Designing a helical minibinder for a TOG domain protein

The target is a TOG domain-containing protein from Strongyloidea nematodes, and the sequence used may represent just one domain. The site spans helices and adjoining loops, where a hydrophobic patch is bordered by polar and charged residues.

Target sequence: MVSEGSLTTWEENFKTIILNIFNVLAVNDVTLKRNALKLLTKICVAQAVSFYDLAEMTLFKVLDSISEEENPQLMNVADECLKTLATHFPLHVVIRATKPIIAQESDNRVGPALKMLTRLIESLDADELTARLPEIAPGVVNCYMNPQSSVRKSTVFCLVAMVNKLGREPVNPYLAPLSNSKVRCV

Starting binder, 67 residues: SEAEEKIEKLDYKLEGAQWLYDFAKERMENGGGDEEDEEADEEFMEAVEEVMAELREMKEEVEEEAD

In silico complex, binder last:
Amino acid sequence: MVSEGSLTTWEENFKTIILNIFNVLAVNDVTLKRNALKLLTKICVAQAVSFYDLAEMTLFKVLDSISEEENPQLMNVADECLKTLATHFPLHVVIRATKPIIAQESDNRVGPALKMLTRLIESLDADELTARLPEIAPGVVNCYMNPQSSVRKSTVFCLVAMVNKLGREPVNPYLAPLSNSKVRCV
Amino acid sequence: SEAEEKIEKLDYKLEGAQWLYDFAKERMENGGGDEEDEEADEEFMEAVEEVMAELREMKEEVEEEAD
């Protein structure tokens, strides 16, 4: 067994590093945000389990940092970061963070949250996605009515990911809001 | 080849998008819904068309790289 002091010190240093990254993400500067997202991505690839207590907060900090920005160079780095977080953090944490966001039509984070869910869905095997579909799909489907075109586009990508993974039949029951007068199976 | 695999994946996504488009179009054409449903279906179909166009651009880029 390695020294207890060594493990405690490492955990404290990791938390301090992540909290400092959160502070940089809060600064209204595209270059600083971009560099912070790149660093966070690398840390997550190497050390995802170490986030344990900070995982959900990290998701919110990243989503907050990019929800008001449309700079293409920032968005490329942000997309990679969202993908990395969605596929390396425990899936229940990702769902818990994103579900209440996409339920609120006017939330600026709906688009980025849908992108994160798309990456999660693409990473799951069919059995795991089937088990989680009741928890994920209703909120996603409801976003097809969002007044922002960028959100409706993100909704389509997310639905396409579900259909690609599972086929049409398992997804069809959740599309009832798109066909209110004709609830059909197959 | 890598290019053929990428194209196949993009074609699967286009097939899914086409199904979503057809689903919304059938709902709108059957006329059983109210005006809000028809407007939402129109906006959704526009979003699906945007996604399909983006996927086709990606497919063209892959084909150009392979040439």

Binder helix 1 lays W19, L20 and F23 across target L159, V160, V163 and L175. Helix 2 sets F44, V48 and V51 around target V156. All structures and binding effects here are computed estimates that experiments would have to confirm. Each design is compared with the best so far, the working design, and every mutation is in the binder.

1. Q: What does E60A, in helix 2, do?
A: It is level with the working design by the score and is not kept. Neither glutamate nor alanine makes a lasting contact with the target, which probably explains the indifference.

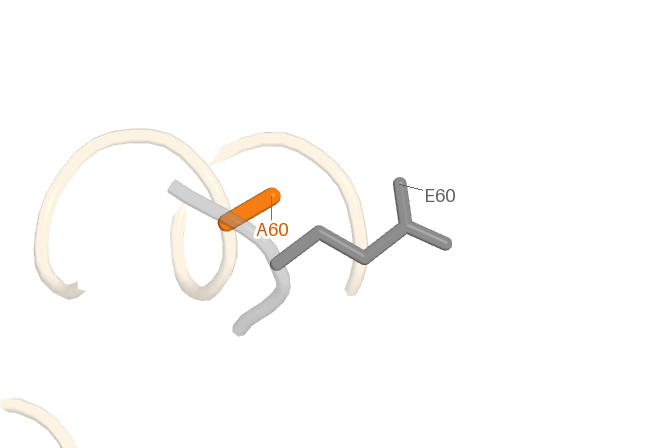
E60A has no target residue near enough to draw; close-ups show old side chains in gray, new ones in orange and target residues in blue. The close-ups each come from a single predicted structure, whose polar contacts are dashed; a bond that most other predictions lack is treated as absent in the text.

2. Q: How does L20I/R27F, in helix 1, fare?
A: The calculation strongly disfavors it. Isoleucine retains leucine's contacts with target L159 and V160. Phenylalanine still touches target S179, but loses arginine's packing against target L178 and its hydrogen bond to that residue's backbone. The lost bond is a plausible cause, though either mutation could contribute.

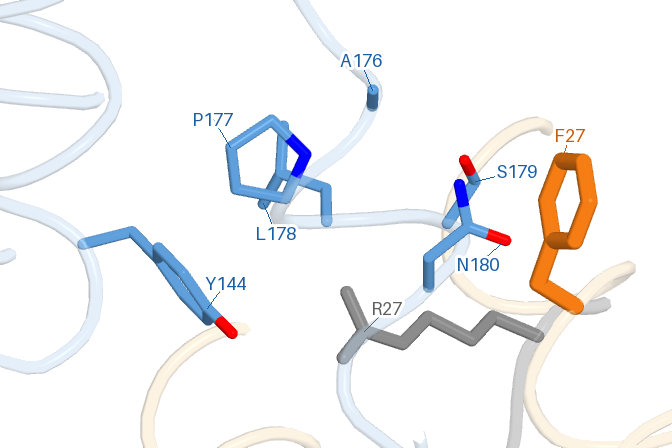
R27F beside target Y144, L178 and S179.

3. Q: What about R27M on its own?
A: This mutation is predicted to diminish binding. Methionine rests against target L178 and S179 as arginine does, but its side chain cannot donate a hydrogen bond. Binder A40 also loses target Y144. Packing alone seems insufficient at position 27.

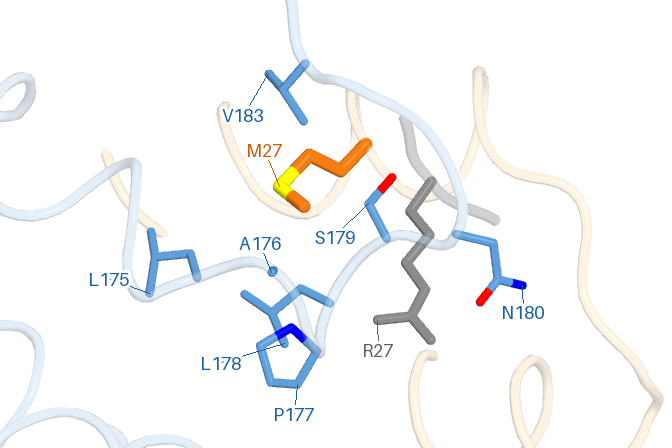
R27M with target L175, L178 and S179.

4. Q: And R27H?
A: The calculation finds little difference, so arginine stays. Histidine preserves the packing and hydrogen-bonds to the backbone of target L178 and S179. Set beside methionine, this suggests that hydrogen bonding matters more here than side-chain length.

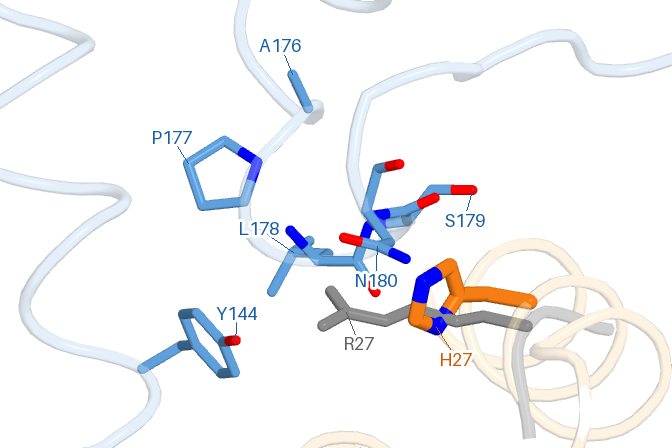
R27H near target P177, L178 and S179.

5. Q: What follows from E54R, a charge reversal in helix 2?
A: The design is inferior by the score. Glutamate forms a salt bridge with target K153 and lies against F157, whereas arginine only grazes F157. Placing a positive charge by the lysine is the likely cost, even though binder E50 now touches K153.

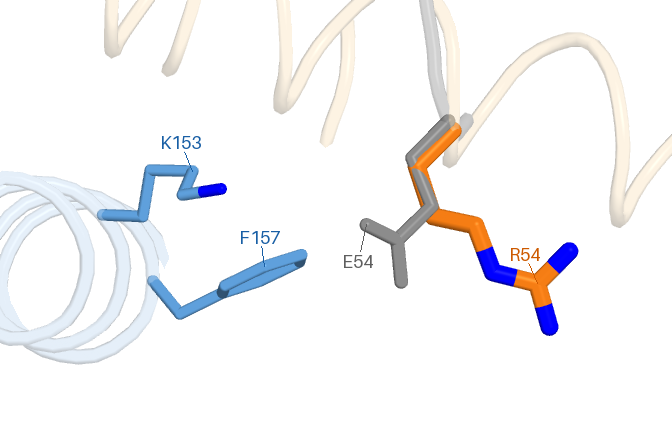
E54R with target K153 and F157.

6. Q: How does F44W, a larger ring on helix 2, compare?
A: Predicted binding is about unchanged, and phenylalanine remains. Tryptophan keeps the contacts with target Y144, V156 and L178 but drops L159. This hydrophobic patch apparently accepts the extra bulk without rewarding it.

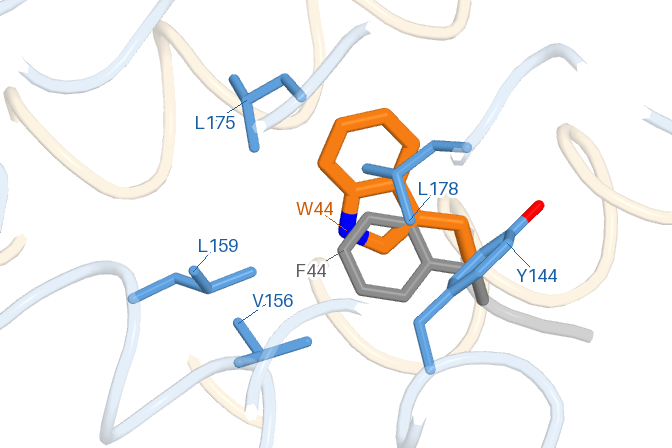
F44W among target Y144, V156, L159 and L178.

7. Q: What happens with R27I/A47S, one mutation in each helix?
A: It is far inferior by the score. In the working design, R27 bonds to the backbone of target L178 and A47 touches target R152. Isoleucine cannot supply that bond, but the mutant cannot be reliably placed on the target, so the cause remains uncertain.

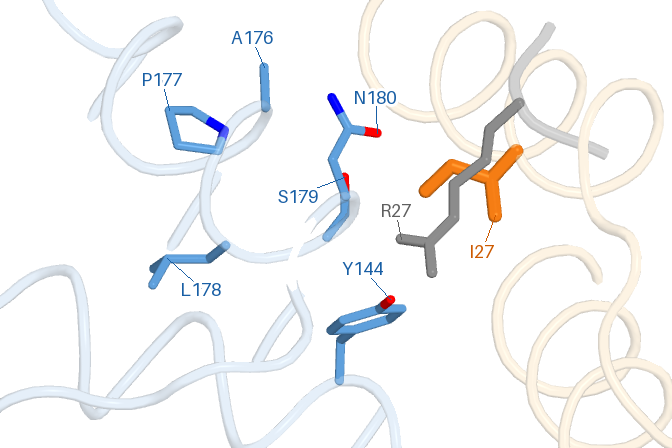
R27I alongside target Y144, L178 and S179.

8. Q: Where does K13P/L55Q, also spanning both helices, stand?
A: It is predicted to diminish binding sharply. Beforehand, K13 rests on target V160 and L55 brushes target F157; afterward, no dependable binding arrangement emerges. Proline may disrupt helix 1, although the polar glutamine could share the blame.

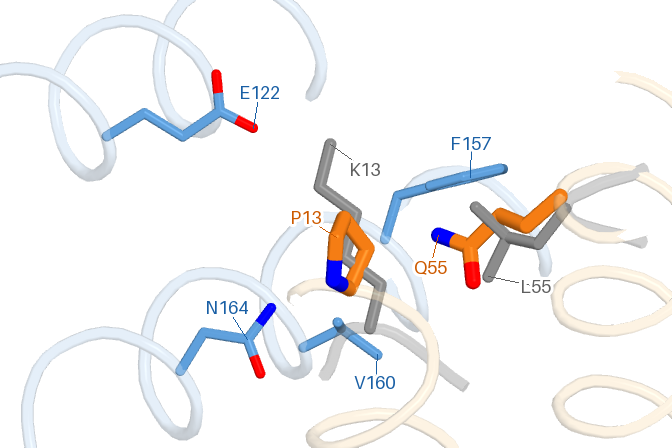
K13P/L55Q with target E122, F157 and V160.

9. Q: What does K13Y do alone?
A: It is heavily disfavored by the calculation. A bulky, neutral ring replaces the flexible, positive lysine by target V160, and the binder's placement becomes uncertain. Position 13 is sensitive, but without reliable new contacts, shape and charge cannot be told apart.

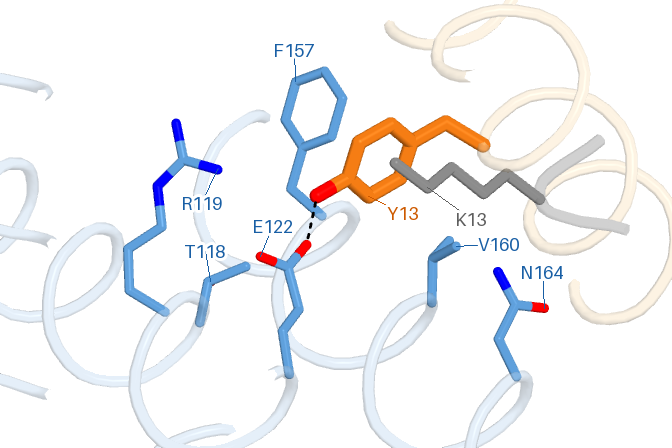
K13Y near target R119, E122 and V160.

10. Q: What is the effect of D37Q/V51I, in helix 2?
A: By the score, it is inferior. Position 37 gives up a faint contact with target N180. Isoleucine meets target K153, V156 and F157 as valine does, yet binder A40, F44 and E54 lose target Y144, V156 and F157, respectively. The larger residue may prop the helix away, though its effect is not isolated.

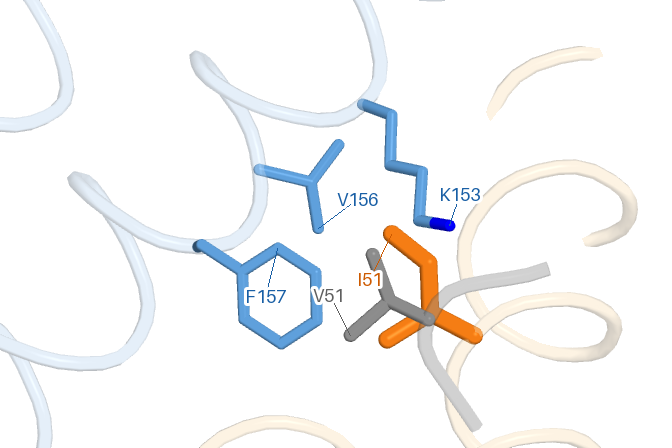
V51I facing target K153, V156 and F157.

11. Q: How about A17V/R27I, in helix 1?
A: Binding is predicted to diminish greatly, and the modelled placement is unreliable. Valine enlarges an alanine that skims target V160, while isoleucine removes the group that bonds to target L178. Both designs containing R27I fare badly, which casts suspicion on it, but neither tests it alone.

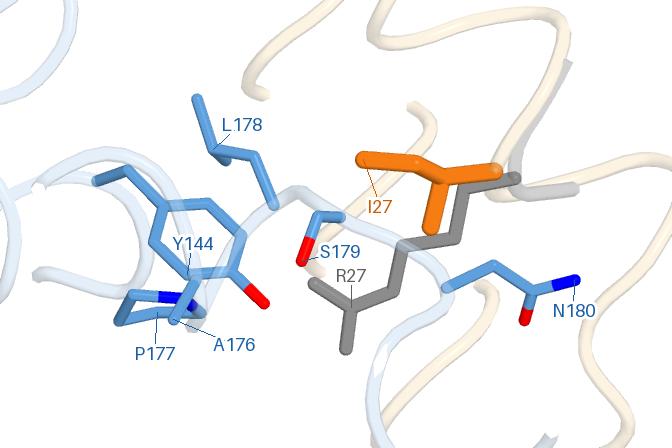
R27I with target A176, L178 and S179.

12. Q: What does V51A bring?
A: It is favored by the calculation and becomes the working design. Alanine keeps target V156 and F157 while releasing K153. Elsewhere, binder D37 gains a hydrogen bond to target S179, R27 trades packing against target S179 for A176, and F44 loses target V156. A smaller side chain may let helix 2 settle differently, consistent with the V51I result.

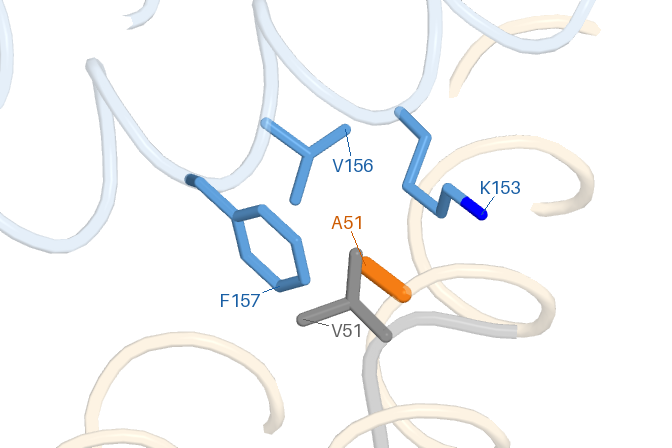
V51A beside target K153, V156 and F157.

13. Q: How does A24Y, in helix 1, fare?
A: It is predicted to boost binding and joins V51A in the working design. Alanine has no stable target contact, whereas tyrosine reaches target Y144. Binder D41 also gains a hydrogen bond to Y144, and R27 gains one to the backbone of target A176. The ring plausibly fills unused space at the interface.

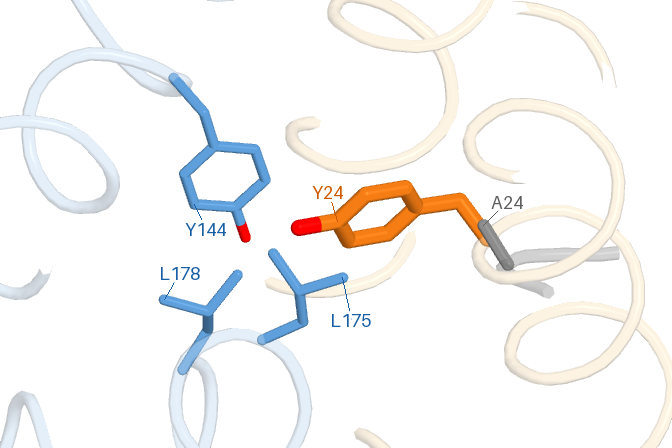
A24Y with target Y144, L175 and L178.

14. Q: What results from K13R/E54R, an arginine in each helix?
A: This design is far inferior by the score. R13 keeps target V160 and adds F157, but R54 loses both F157 and the salt bridge to target K153. Binder E50 pairs with K153 instead. Since E54R is disfavored alone, it probably contributes; the share of K13R is unknown.

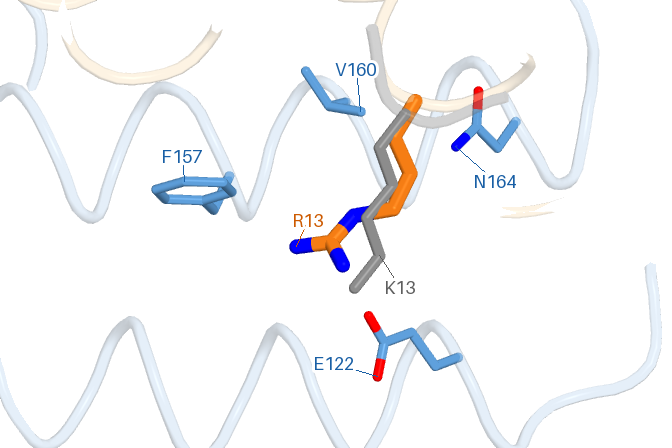
K13R near target E122, F157 and V160.

15. Q: And Y12A/F44M, replacing an aromatic residue in each helix?
A: The calculation disfavors it. A12 retains a hydrogen bond from its backbone to target N164 but loses tyrosine's other contacts there. Methionine keeps target Y144 and V156 while losing T155 and L159, and binder D41 no longer bonds to Y144. Thinner hydrophobic coverage may be responsible, though the mutations are not separated.

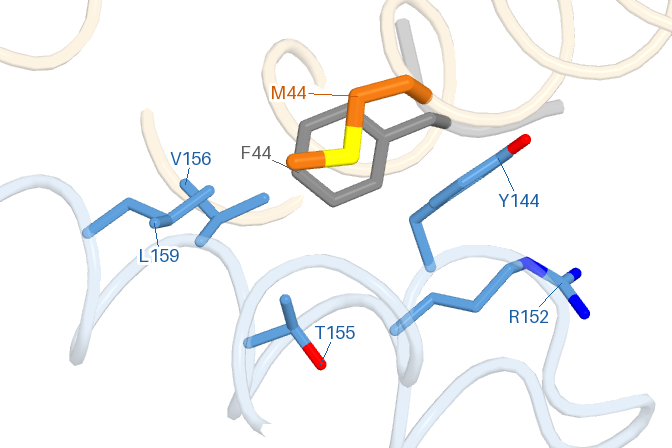
F44M among target Y144, T155, V156 and L159.

16. Q: What comes of G16A/D37H, in helices 1 and 2?
A: It is superior by the score, and both mutations enter the working design. Alanine sits against target V160 and V163, which glycine only skims. Histidine gives up aspartate's hydrogen bond to target S179 and makes only glancing contacts. Binder E43 gains target R152, while Y12 and R27 lose hydrogen bonds. Alanine's added packing and helix preference offer a likely explanation, but neither mutation is tested alone.

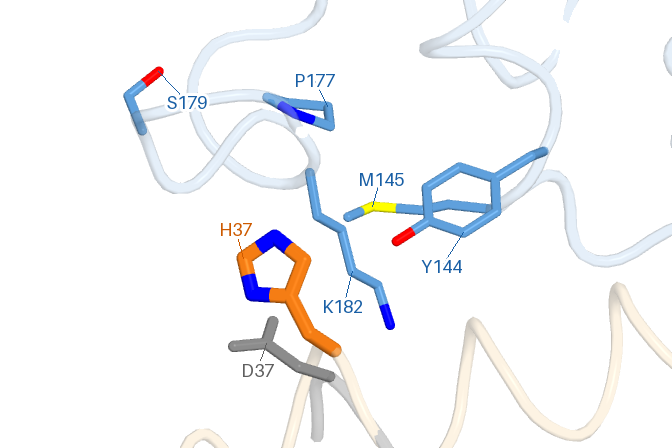
D37H with target Y144, M145, P177 and S179.

17. Q: What does Y12E, in helix 1, change?
A: The calculation rates it about the same, so tyrosine stays. By now Y12 only brushes target N164, and glutamate does likewise, suggesting that this position has become peripheral.

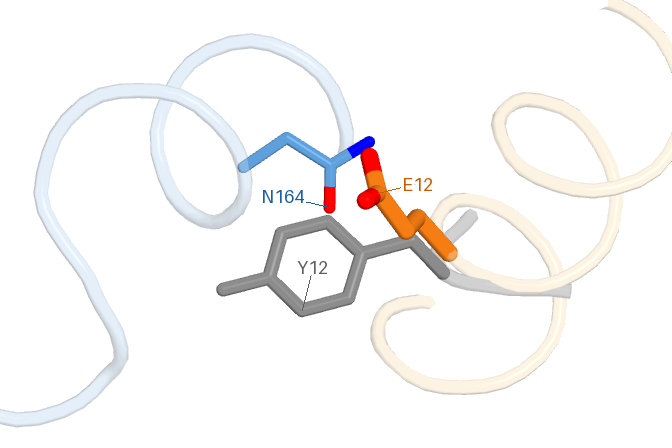
Y12E beside target N164.

The best design overall carries G16A/A24Y/D37H/V51A. It is far superior to the start by the score, and its interface is predicted with confidence.

Final binder: SEAEEKIEKLDYKLEAAQWLYDFYKERMENGGGDEEHEEADEEFMEAVEEAMAELREMKEEVEEEAD

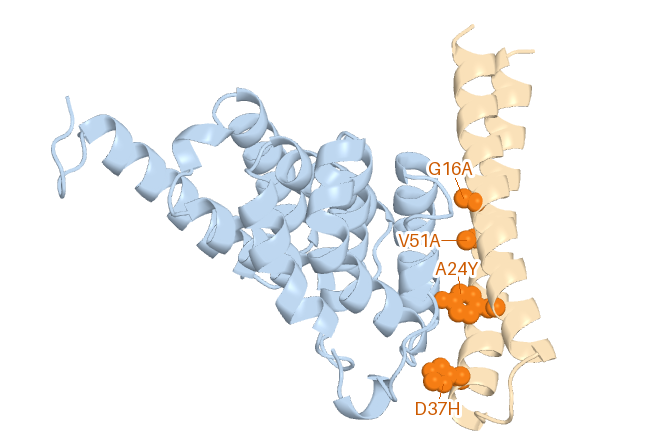
The final complex, with the target in pale blue, the binder in pale orange and the G16A/A24Y/D37H/V51A side chains as orange spheres.

What, then, does this target want? The predictions favor a hydrophobic face shared between two helices. Binder W19, L20 and F23 gather around target L175, while aromatic residues at binder positions 24 and 44 engage target Y144, with F44 also covering T155, V156 and L159. Alanine appears to suit position 51, against target V156 and F157, and probably position 16, against target V160 and V163.

Around that core, the predictions favor polar partners: binder E54 for target K153, and binder K13, which touches target V160 and finally pairs with target E122. Position 27 seems to need a hydrogen-bonding side chain; in the final model, binder R27 and D41 both bond to target Y144. The calculations argue against a nonpolar residue at 27, arginine at 54 and tyrosine at 13, and, from paired mutations only, against proline at 13, methionine at 44 and extra bulk at 51.